Client: The target is an SCP2 domain-containing protein from an Acidimicrobiia bacterium: MGPHPFLSPEWIEAALVLREELASAAPIPVHVARVNLVVTDTPFDDGQFRAYIDTEAGGPLPIPGTLDNADATVILDYPAALAAFVTDDPDIVAHGFLTGTLRVDGDLALVLILFGEGMTDEQAAFARHAQTRLRAITILSED
The starting antibody Fv is: VH: EVKLVESEGGLVQPGSSMKFSCTASGFTFSSYIMAWVRQVPGKGLEWVANIYRSGKYIDYLDSLKSRFIISRDNAKNILYLQMSSLKSEDTATYYCARLGIGLYFEYWGQGTTLTVSS VL: DIVMTQSQKFMSTSVGDRVSVTCKASQNINNFLAWYQQKPGQSPKALIYSASNRVSGVPDRFTGSGSGTDFTLTINNVQSEDLAYFCQQTATPNMTFGGGTKLEIK

Predicted structure:
Amino acid sequence: MGPHPFLSPEWIEAALVLREELASAAPIPVHVARVNLVVTDTPFDDGQFRAYIDTEAGGPLPIPGTLDNADATVILDYPAALAAFVTDDPDIVAHGFLTGTLRVDGDLALVLILFGEGMTDEQAAFARHAQTRLRAITILSED
Amino acid sequence: EVKLVESEGGLVQPGSSMKFSCTASGFTFSSYIMAWVRQVPGKGLEWVANIYRSGKYIDYLDSLKSRFIISRDNAKNILYLQMSSLKSEDTATYYCARLGIGLYFEYWGQGTTLTVSS
Amino acid sequence: DIVMTQSQKFMSTSVGDRVSVTCKASQNINNFLAWYQQKPGQSPKALIYSASNRVSGVPDRFTGSGSGTDFTLTINNVQSEDLAYFCQQTATPNMTFGGGTKLEIK
């Protein structure tokens, strides 16, 4: 199977398989966090993709869907989501929030922690590994 | 112990340039957003600029962005502020600061004073 | 730009008192607000972030409250070194500060 466009149906299917493979290796979370993600302006379906992170129910890896009572919701566009999850831009969430290109409703500190602040060495190593695997399934444009 | 030490300040004439450095120790410098904040006599605290962890993103106070350049050297753990075309209203104590989680100024240097007078 | 107003520039108090320092934002900033203390001749010290979270190592006599546009820093058991307090919005890159409130300790 070749790589797929980020958040395409084929990409999501491959990412869920990858998540299952990585689940047992995920480090014990330092922080309890329940965060919804809304990716806007996607080139698929109705232009939105919804996922969540629940550190107690599958570790730090996103799952398609929405939590009813999350600590925060992050709203970001398709290029910002690619940068945050696939191309390892550690500043995209903080910069996006401050400039208004990314919105956070709720607990900003928990969101920043999930996107790289305060990671243990073990968590950072796991995150780099997961990112490498995600990059391998993702079509990255030349520009 | 987190430590931020600004370079020596000075007295300069209007139109001059000045560069401050801030030497950081006691933490992984490249993992934090860094900032300059100044305290203007009679006007209080004023944010100057942020530079993000990778150095890819920078925010400036709009009135200063044509004259001030923030930069960082992650290999040497040094934050810089290059100031040009200095005006009397740039007279202030300049603080190097590290942003904490939650985007507040968690640690501050001791400050360095710039005086711009004719 | 978001204007942060601390309407009380000076407050008289005594050691052991409870005081409340107020801060008003010109528009809704949710809970994206920090409080700082500054002593004469010293750099500012962070006390509170996200309106109500104490920075590590800050005594529990400092309490932050409020959301939206109206915020309060409550100081219990005022001590002789408690001098000046500033609020700051952290919702936009132009992280504007309030003008400050100075305690005059009797």

Consultant: Nothing here has been measured; every structure and every effect on binding is a computed prediction.

Client: Numbering sequentially along the heavy chain (HC) and light chain (LC), what does HC Y52W do?

Consultant: It is strongly disfavored by the calculation. HC Tyr52 lies against target Asp91, Ala94 and His95. Tryptophan keeps these and reaches Leu98, and HC Asp59 gains a hydrogen bond to His95. However, HC Ser54 loses its backbone bond to Asp91, and HC Leu103 leaves target Leu108. The larger ring may unsettle its neighbors.

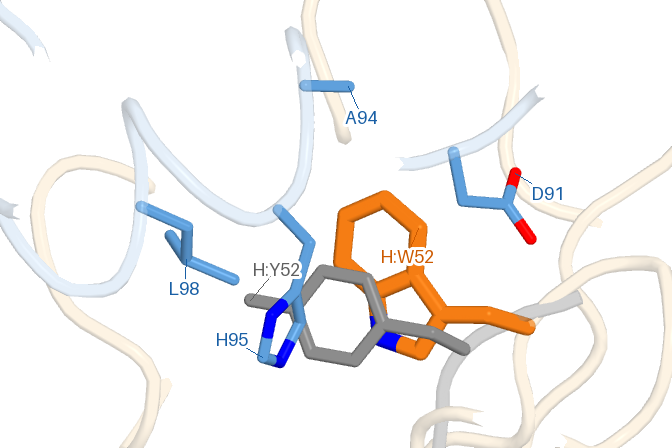
HC Y52W beside target Asp91, Ala94, His95 and Leu98, with the old side chain gray, the new one orange and target residues blue. Here and below, any dashes link polar atoms that lie close in one sampled model; a bond that most other predictions lack is treated as absent in the text.

Client: What about HC S54N, in the same CDR-H2 loop?

Consultant: Predicted affinity is essentially unchanged. Serine hydrogen-bonds to target Asp91 through backbone and side chain, whereas asparagine only grazes it, so those bonds seem dispensable.

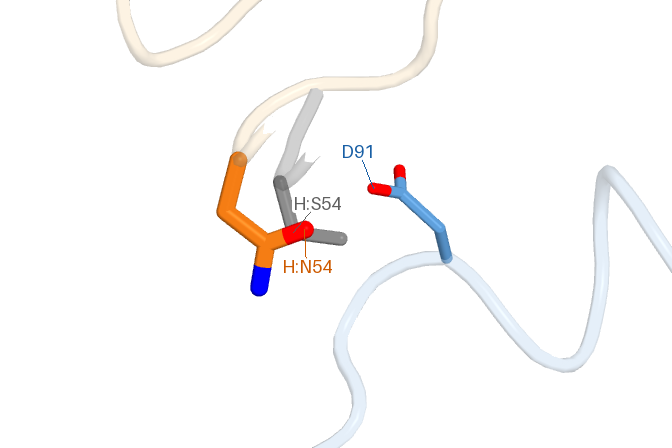
HC S54N beside target Asp91.

Client: And HC R53Y with HC I101N?

Consultant: This mutant is expected to be a much weaker binder, and it cannot be placed reliably on the target. HC Arg53 had a salt bridge to target Asp91, while HC Ile101 rested against Ala109, Ile113 and Glu117. Losing either the charge or the hydrophobic contact could be responsible.

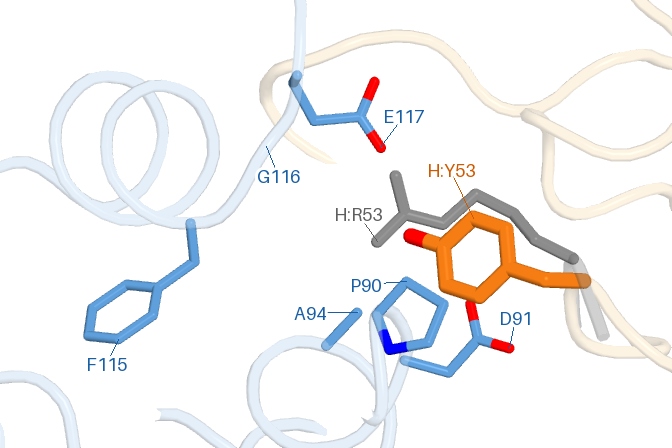
HC R53Y, overlaid on the earlier pose, with target Pro90, Asp91, Ala94, Phe115, Gly116 and Glu117.

Client: How do HC S31A and HC D59L fare together?

Consultant: Predicted affinity is far lower, and the binding pose becomes uncertain. HC Ser31 only brushed target Glu117, and HC Asp59 only brushed His95 and Thr99. Such faint contacts do not explain the drop.

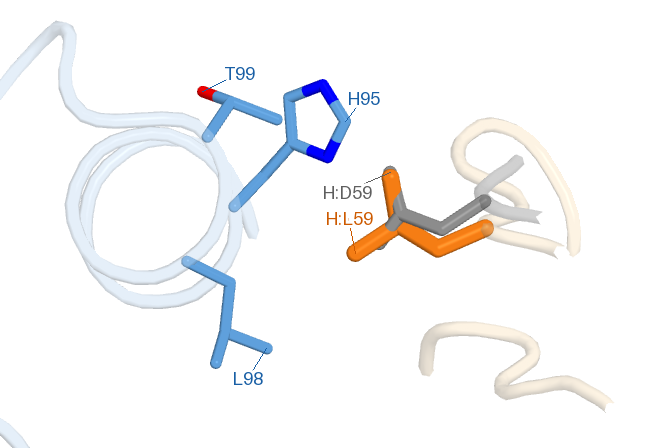
HC D59L near target His95, Leu98 and Thr99.

Client: Suppose we combine HC Y52H, HC Y57N and LC T90D.

Consultant: The calculation heavily disfavors that, and yields no dependable pose. The two tyrosines covered target Asp91 and His95, with HC Tyr57 also hydrogen-bonding to Asp89. The new LC aspartate puts a charge near the target's hydrophobic Phe97 and Leu98. Either lost cover or a poorly solvated charge might hurt.

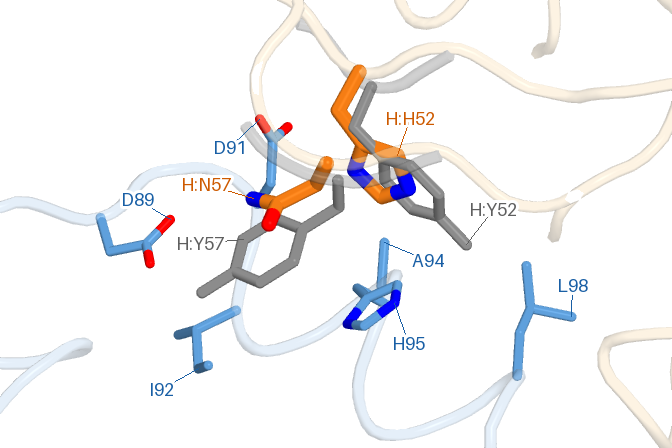
HC Y57N and Y52H, overlaid on the earlier pose, with target Asp89, Asp91, Ile92, Ala94, His95 and Leu98.

Client: What happens with LC A91H, in CDR-L3?

Consultant: Predicted affinity stays about level. Both side chains merely skim target Phe97 and Leu98, suggesting room to spare here.

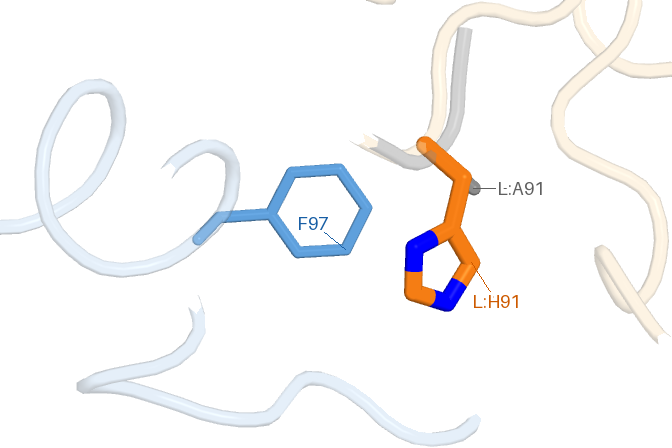
LC A91H near target Phe97.

Client: And LC M95V?

Consultant: A weaker binder is expected. Methionine reaches target Leu98, but the shorter valine makes no lasting contact. HC Ser31 gains hydrogen bonds to target Gly118 and Met119, apparently too little compensation.

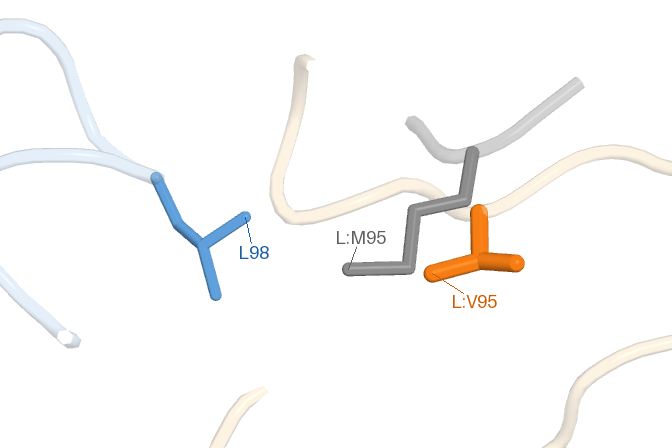
LC M95V near target Leu98.

Client: What about HC I33W plus HC L103F?

Consultant: The pair is strongly disfavored by the calculation. HC Trp33 adds a hydrogen bond to target Asp91 and contact with Ala94. HC Phe103 keeps leucine's partners, target Phe97, Leu98, Leu108 and Leu112, and adds Ala94. Yet HC Ser54 loses its backbone bond to Asp91. Two large rings meeting at Ala94 may crowd the interface.

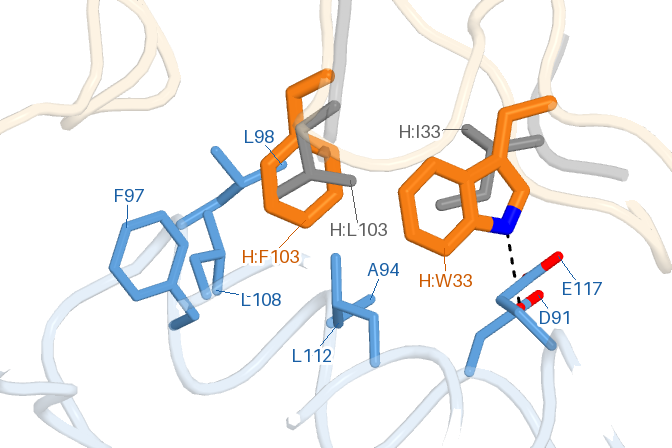
HC L103F and I33W with target Asp91, Ala94, Phe97, Leu98, Leu108, Leu112 and Glu117.

Client: How does LC P93V do?

Consultant: Predicted affinity is higher, and this becomes the working design. Proline sat against target Leu98 and Thr99. Valine keeps the Leu98 contact and adds a backbone-to-backbone hydrogen bond with it. Proline has no amide hydrogen to donate, so freeing that group plausibly explains the gain.

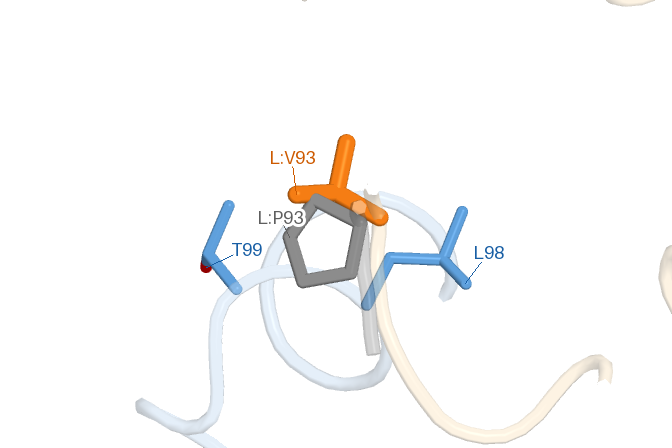
LC P93V beside target Leu98 and Thr99.

Client: From there, what about HC Y52M, HC R53N and LC V93P?

Consultant: Expect a far weaker binder, with no trustworthy pose. This removes the HC ring beside target His95, the arginine's salt bridge to Asp91 and the LC backbone donor to Leu98. Their separate costs are unknown.

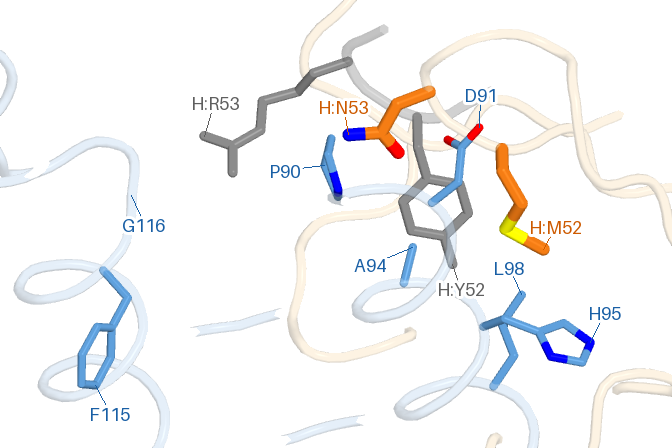
HC R53N and Y52M with target Pro90, Asp91, Ala94, His95, Leu98, Phe115 and Gly116.

Client: And HC R53Y with LC V93A?

Consultant: Predicted affinity is lower than the working design's. HC Tyr53 touches target Pro90, Asp91 and Ala94 and hydrogen-bonds to Glu117, but cannot form a salt bridge. LC Ala93 keeps the backbone bond to target Leu98 while losing the side-chain packing. Either loss could matter.

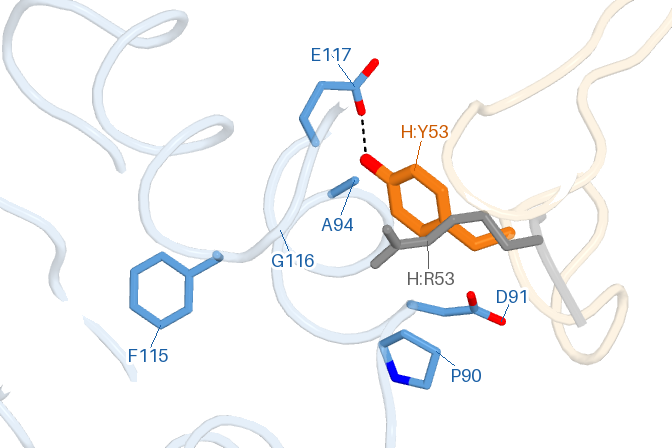
HC R53Y with target Pro90, Asp91, Ala94, Phe115, Gly116 and Glu117.

Client: What do HC G102P and LC T92V do?

Consultant: The calculation favors them, and both join the working design. In CDR-H3, proline settles against target Leu108 and Ala109, which glycine scarcely reached, and may stiffen the loop. LC Val92, like threonine, only grazes target Leu98. HC Ser31 gains hydrogen bonds to target Gly118 and Met119, while HC Leu103 leaves Leu108. The proline is more visibly involved, but neither mutation is tested alone.

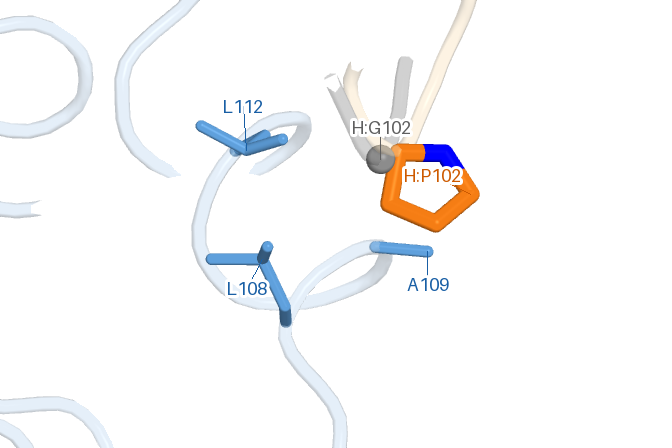
HC G102P beside target Leu108, Ala109 and Leu112.

Client: How about HC R53K, HC I101S and LC F32T?

Consultant: That mutant is expected to be a weaker binder. Lysine keeps the salt bridge to target Glu117, but loses the one to Asp91 and arginine's bonds to the Phe115 and Gly116 backbone. HC Ser101 gives up packing around target Ala109 and Ile113, and LC Thr32 largely withdraws from Phe97 and Leu108. HC Ser31 also loses its bonds, so blame is hard to assign.

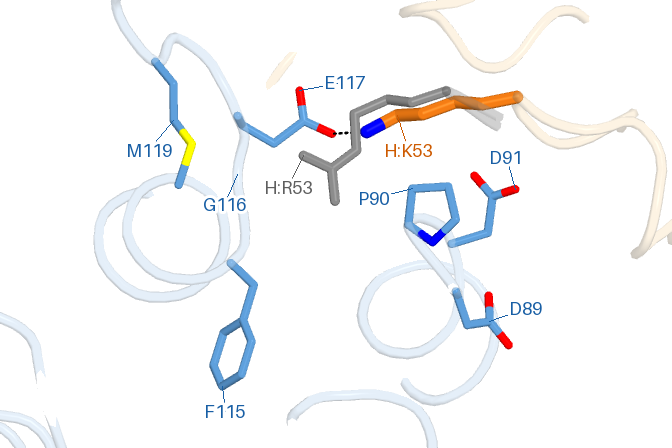
HC R53K with target Asp89, Pro90, Asp91, Phe115, Gly116, Glu117 and Met119.

Client: What about HC S54G?

Consultant: The calculation is indifferent to it. The backbone bond to target Asp91 survives, as it needs no side chain. HC Leu103 gains contact with target Ala94, and HC Ser31 lets go of Gly118 and Met119, with little net effect.

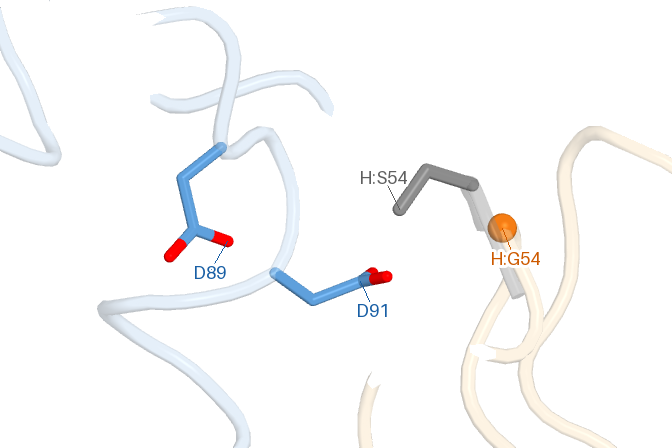
HC S54G near target Asp89 and Asp91.

Client: And HC S54A, D59E and L103P together?

Consultant: Predicted affinity is about the same. HC Ala54 adds contact with target Pro90, and HC Glu59 keeps the His95 hydrogen bond while reaching Thr99. HC Pro103 retains target Leu98 but loses Phe97 and Leu112. Elsewhere, HC Thr28 bonds to target Asp121, and HC Arg53 loses its Glu117 salt bridge. Gains and losses may cancel.

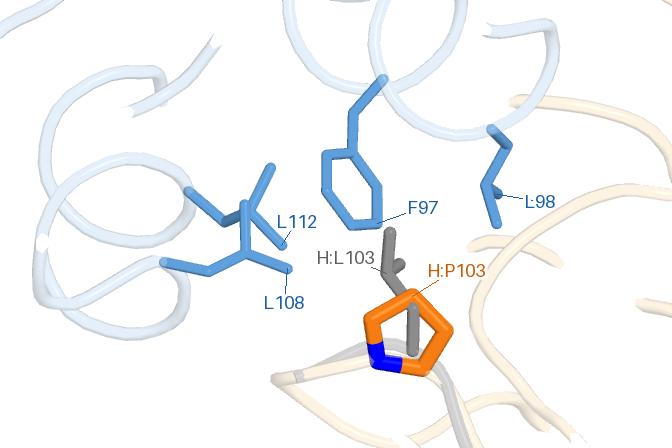
HC L103P with target Phe97, Leu98, Leu108 and Leu112.

Client: What comes of HC N50R, HC Y52V and LC F32Y?

Consultant: A stronger binder is expected, and all three enter the working design. HC Arg50 lies against target Leu98, which asparagine hardly reached. HC Val52 keeps only Asp91 of the tyrosine's partners. LC Tyr32 preserves the contacts with target Phe97 and Leu108, and LC Val93 gains Thr99. The smaller valine might make room for the arginine, though no mutation can be credited individually.

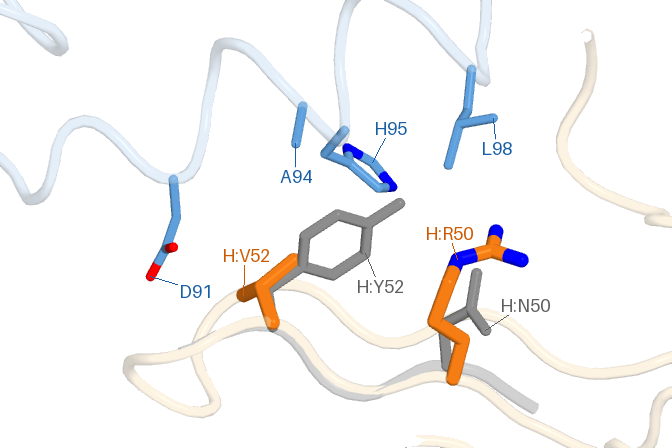
HC Y52V and N50R with target Asp91, Ala94, His95 and Leu98.

Client: And HC P102F?

Consultant: Predicted affinity is much lower, with no reliable pose. Proline fitted against target Leu108 and Ala109. Phenylalanine may be too large for that spot, and it removes proline's restraint on the loop.

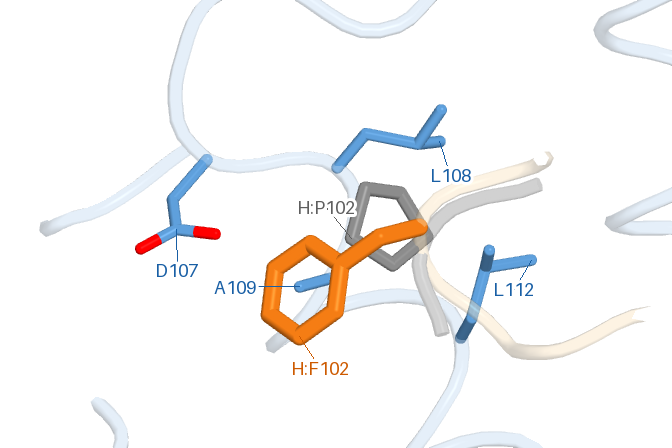
HC P102F, overlaid on the earlier pose, with target Asp107, Leu108, Ala109 and Leu112.

Client: Which design comes out best overall?

Consultant: The one carrying HC N50R, Y52V and G102P with LC F32Y, T92V and P93V. Its predicted affinity is far higher than the starting design's, and its interface is confidently modelled.
Its sequence is: VH: EVKLVESEGGLVQPGSSMKFSCTASGFTFSSYIMAWVRQVPGKGLEWVARIVRSGKYIDYLDSLKSRFIISRDNAKNILYLQMSSLKSEDTATYYCARLGIPLYFEYWGQGTTLTVSS VL: DIVMTQSQKFMSTSVGDRVSVTCKASQNINNYLAWYQQKPGQSPKALIYSASNRVSGVPDRFTGSGSGTDFTLTINNVQSEDLAYFCQQTAVVNMTFGGGTKLEIK

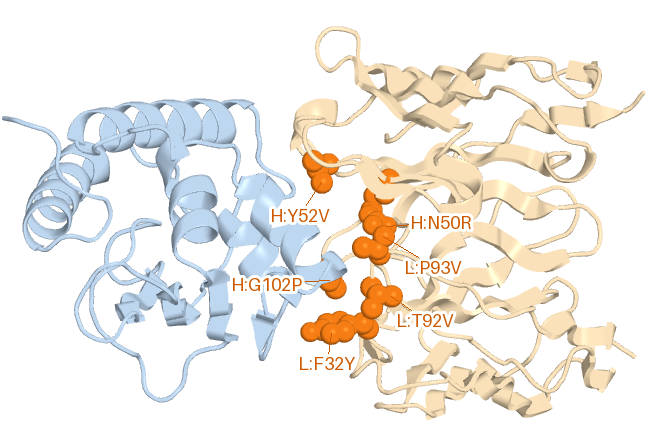
The final complex, with the target pale blue, the binder pale orange and side chains that differ from the start as orange spheres.

Client: So what does this target want from a binder?

Consultant: The predictions favor positive charge at its acidic patch. HC Arg53 forms salt bridges with target Asp89, Asp91 and Glu117, and HC Lys56 with Asp88. Every mutant replacing Arg53 is disfavored, though always alongside other mutations. Nearby, HC Tyr57 covers target His95, and HC Asp59 hydrogen-bonds to it.

On the target's hydrophobic helical surface, they favor well-fitted nonpolar groups: HC Ile101, Pro102 and Leu103 along Leu108, Ala109, Leu112 and Ile113, and an aromatic ring at LC 32 against Phe97. Target Leu98 seems best served by a long side chain at LC 95 and a free backbone amide at LC 93, with HC Arg50 alongside.

HC 54 and LC 91 tolerate the changes tried. The predictions argue against tryptophan at HC 52, phenylalanine at HC 102, large rings at both HC 33 and 103 and, less certainly, small polar residues at HC 101. Extra contacts from added bulk do not reliably raise predicted affinity.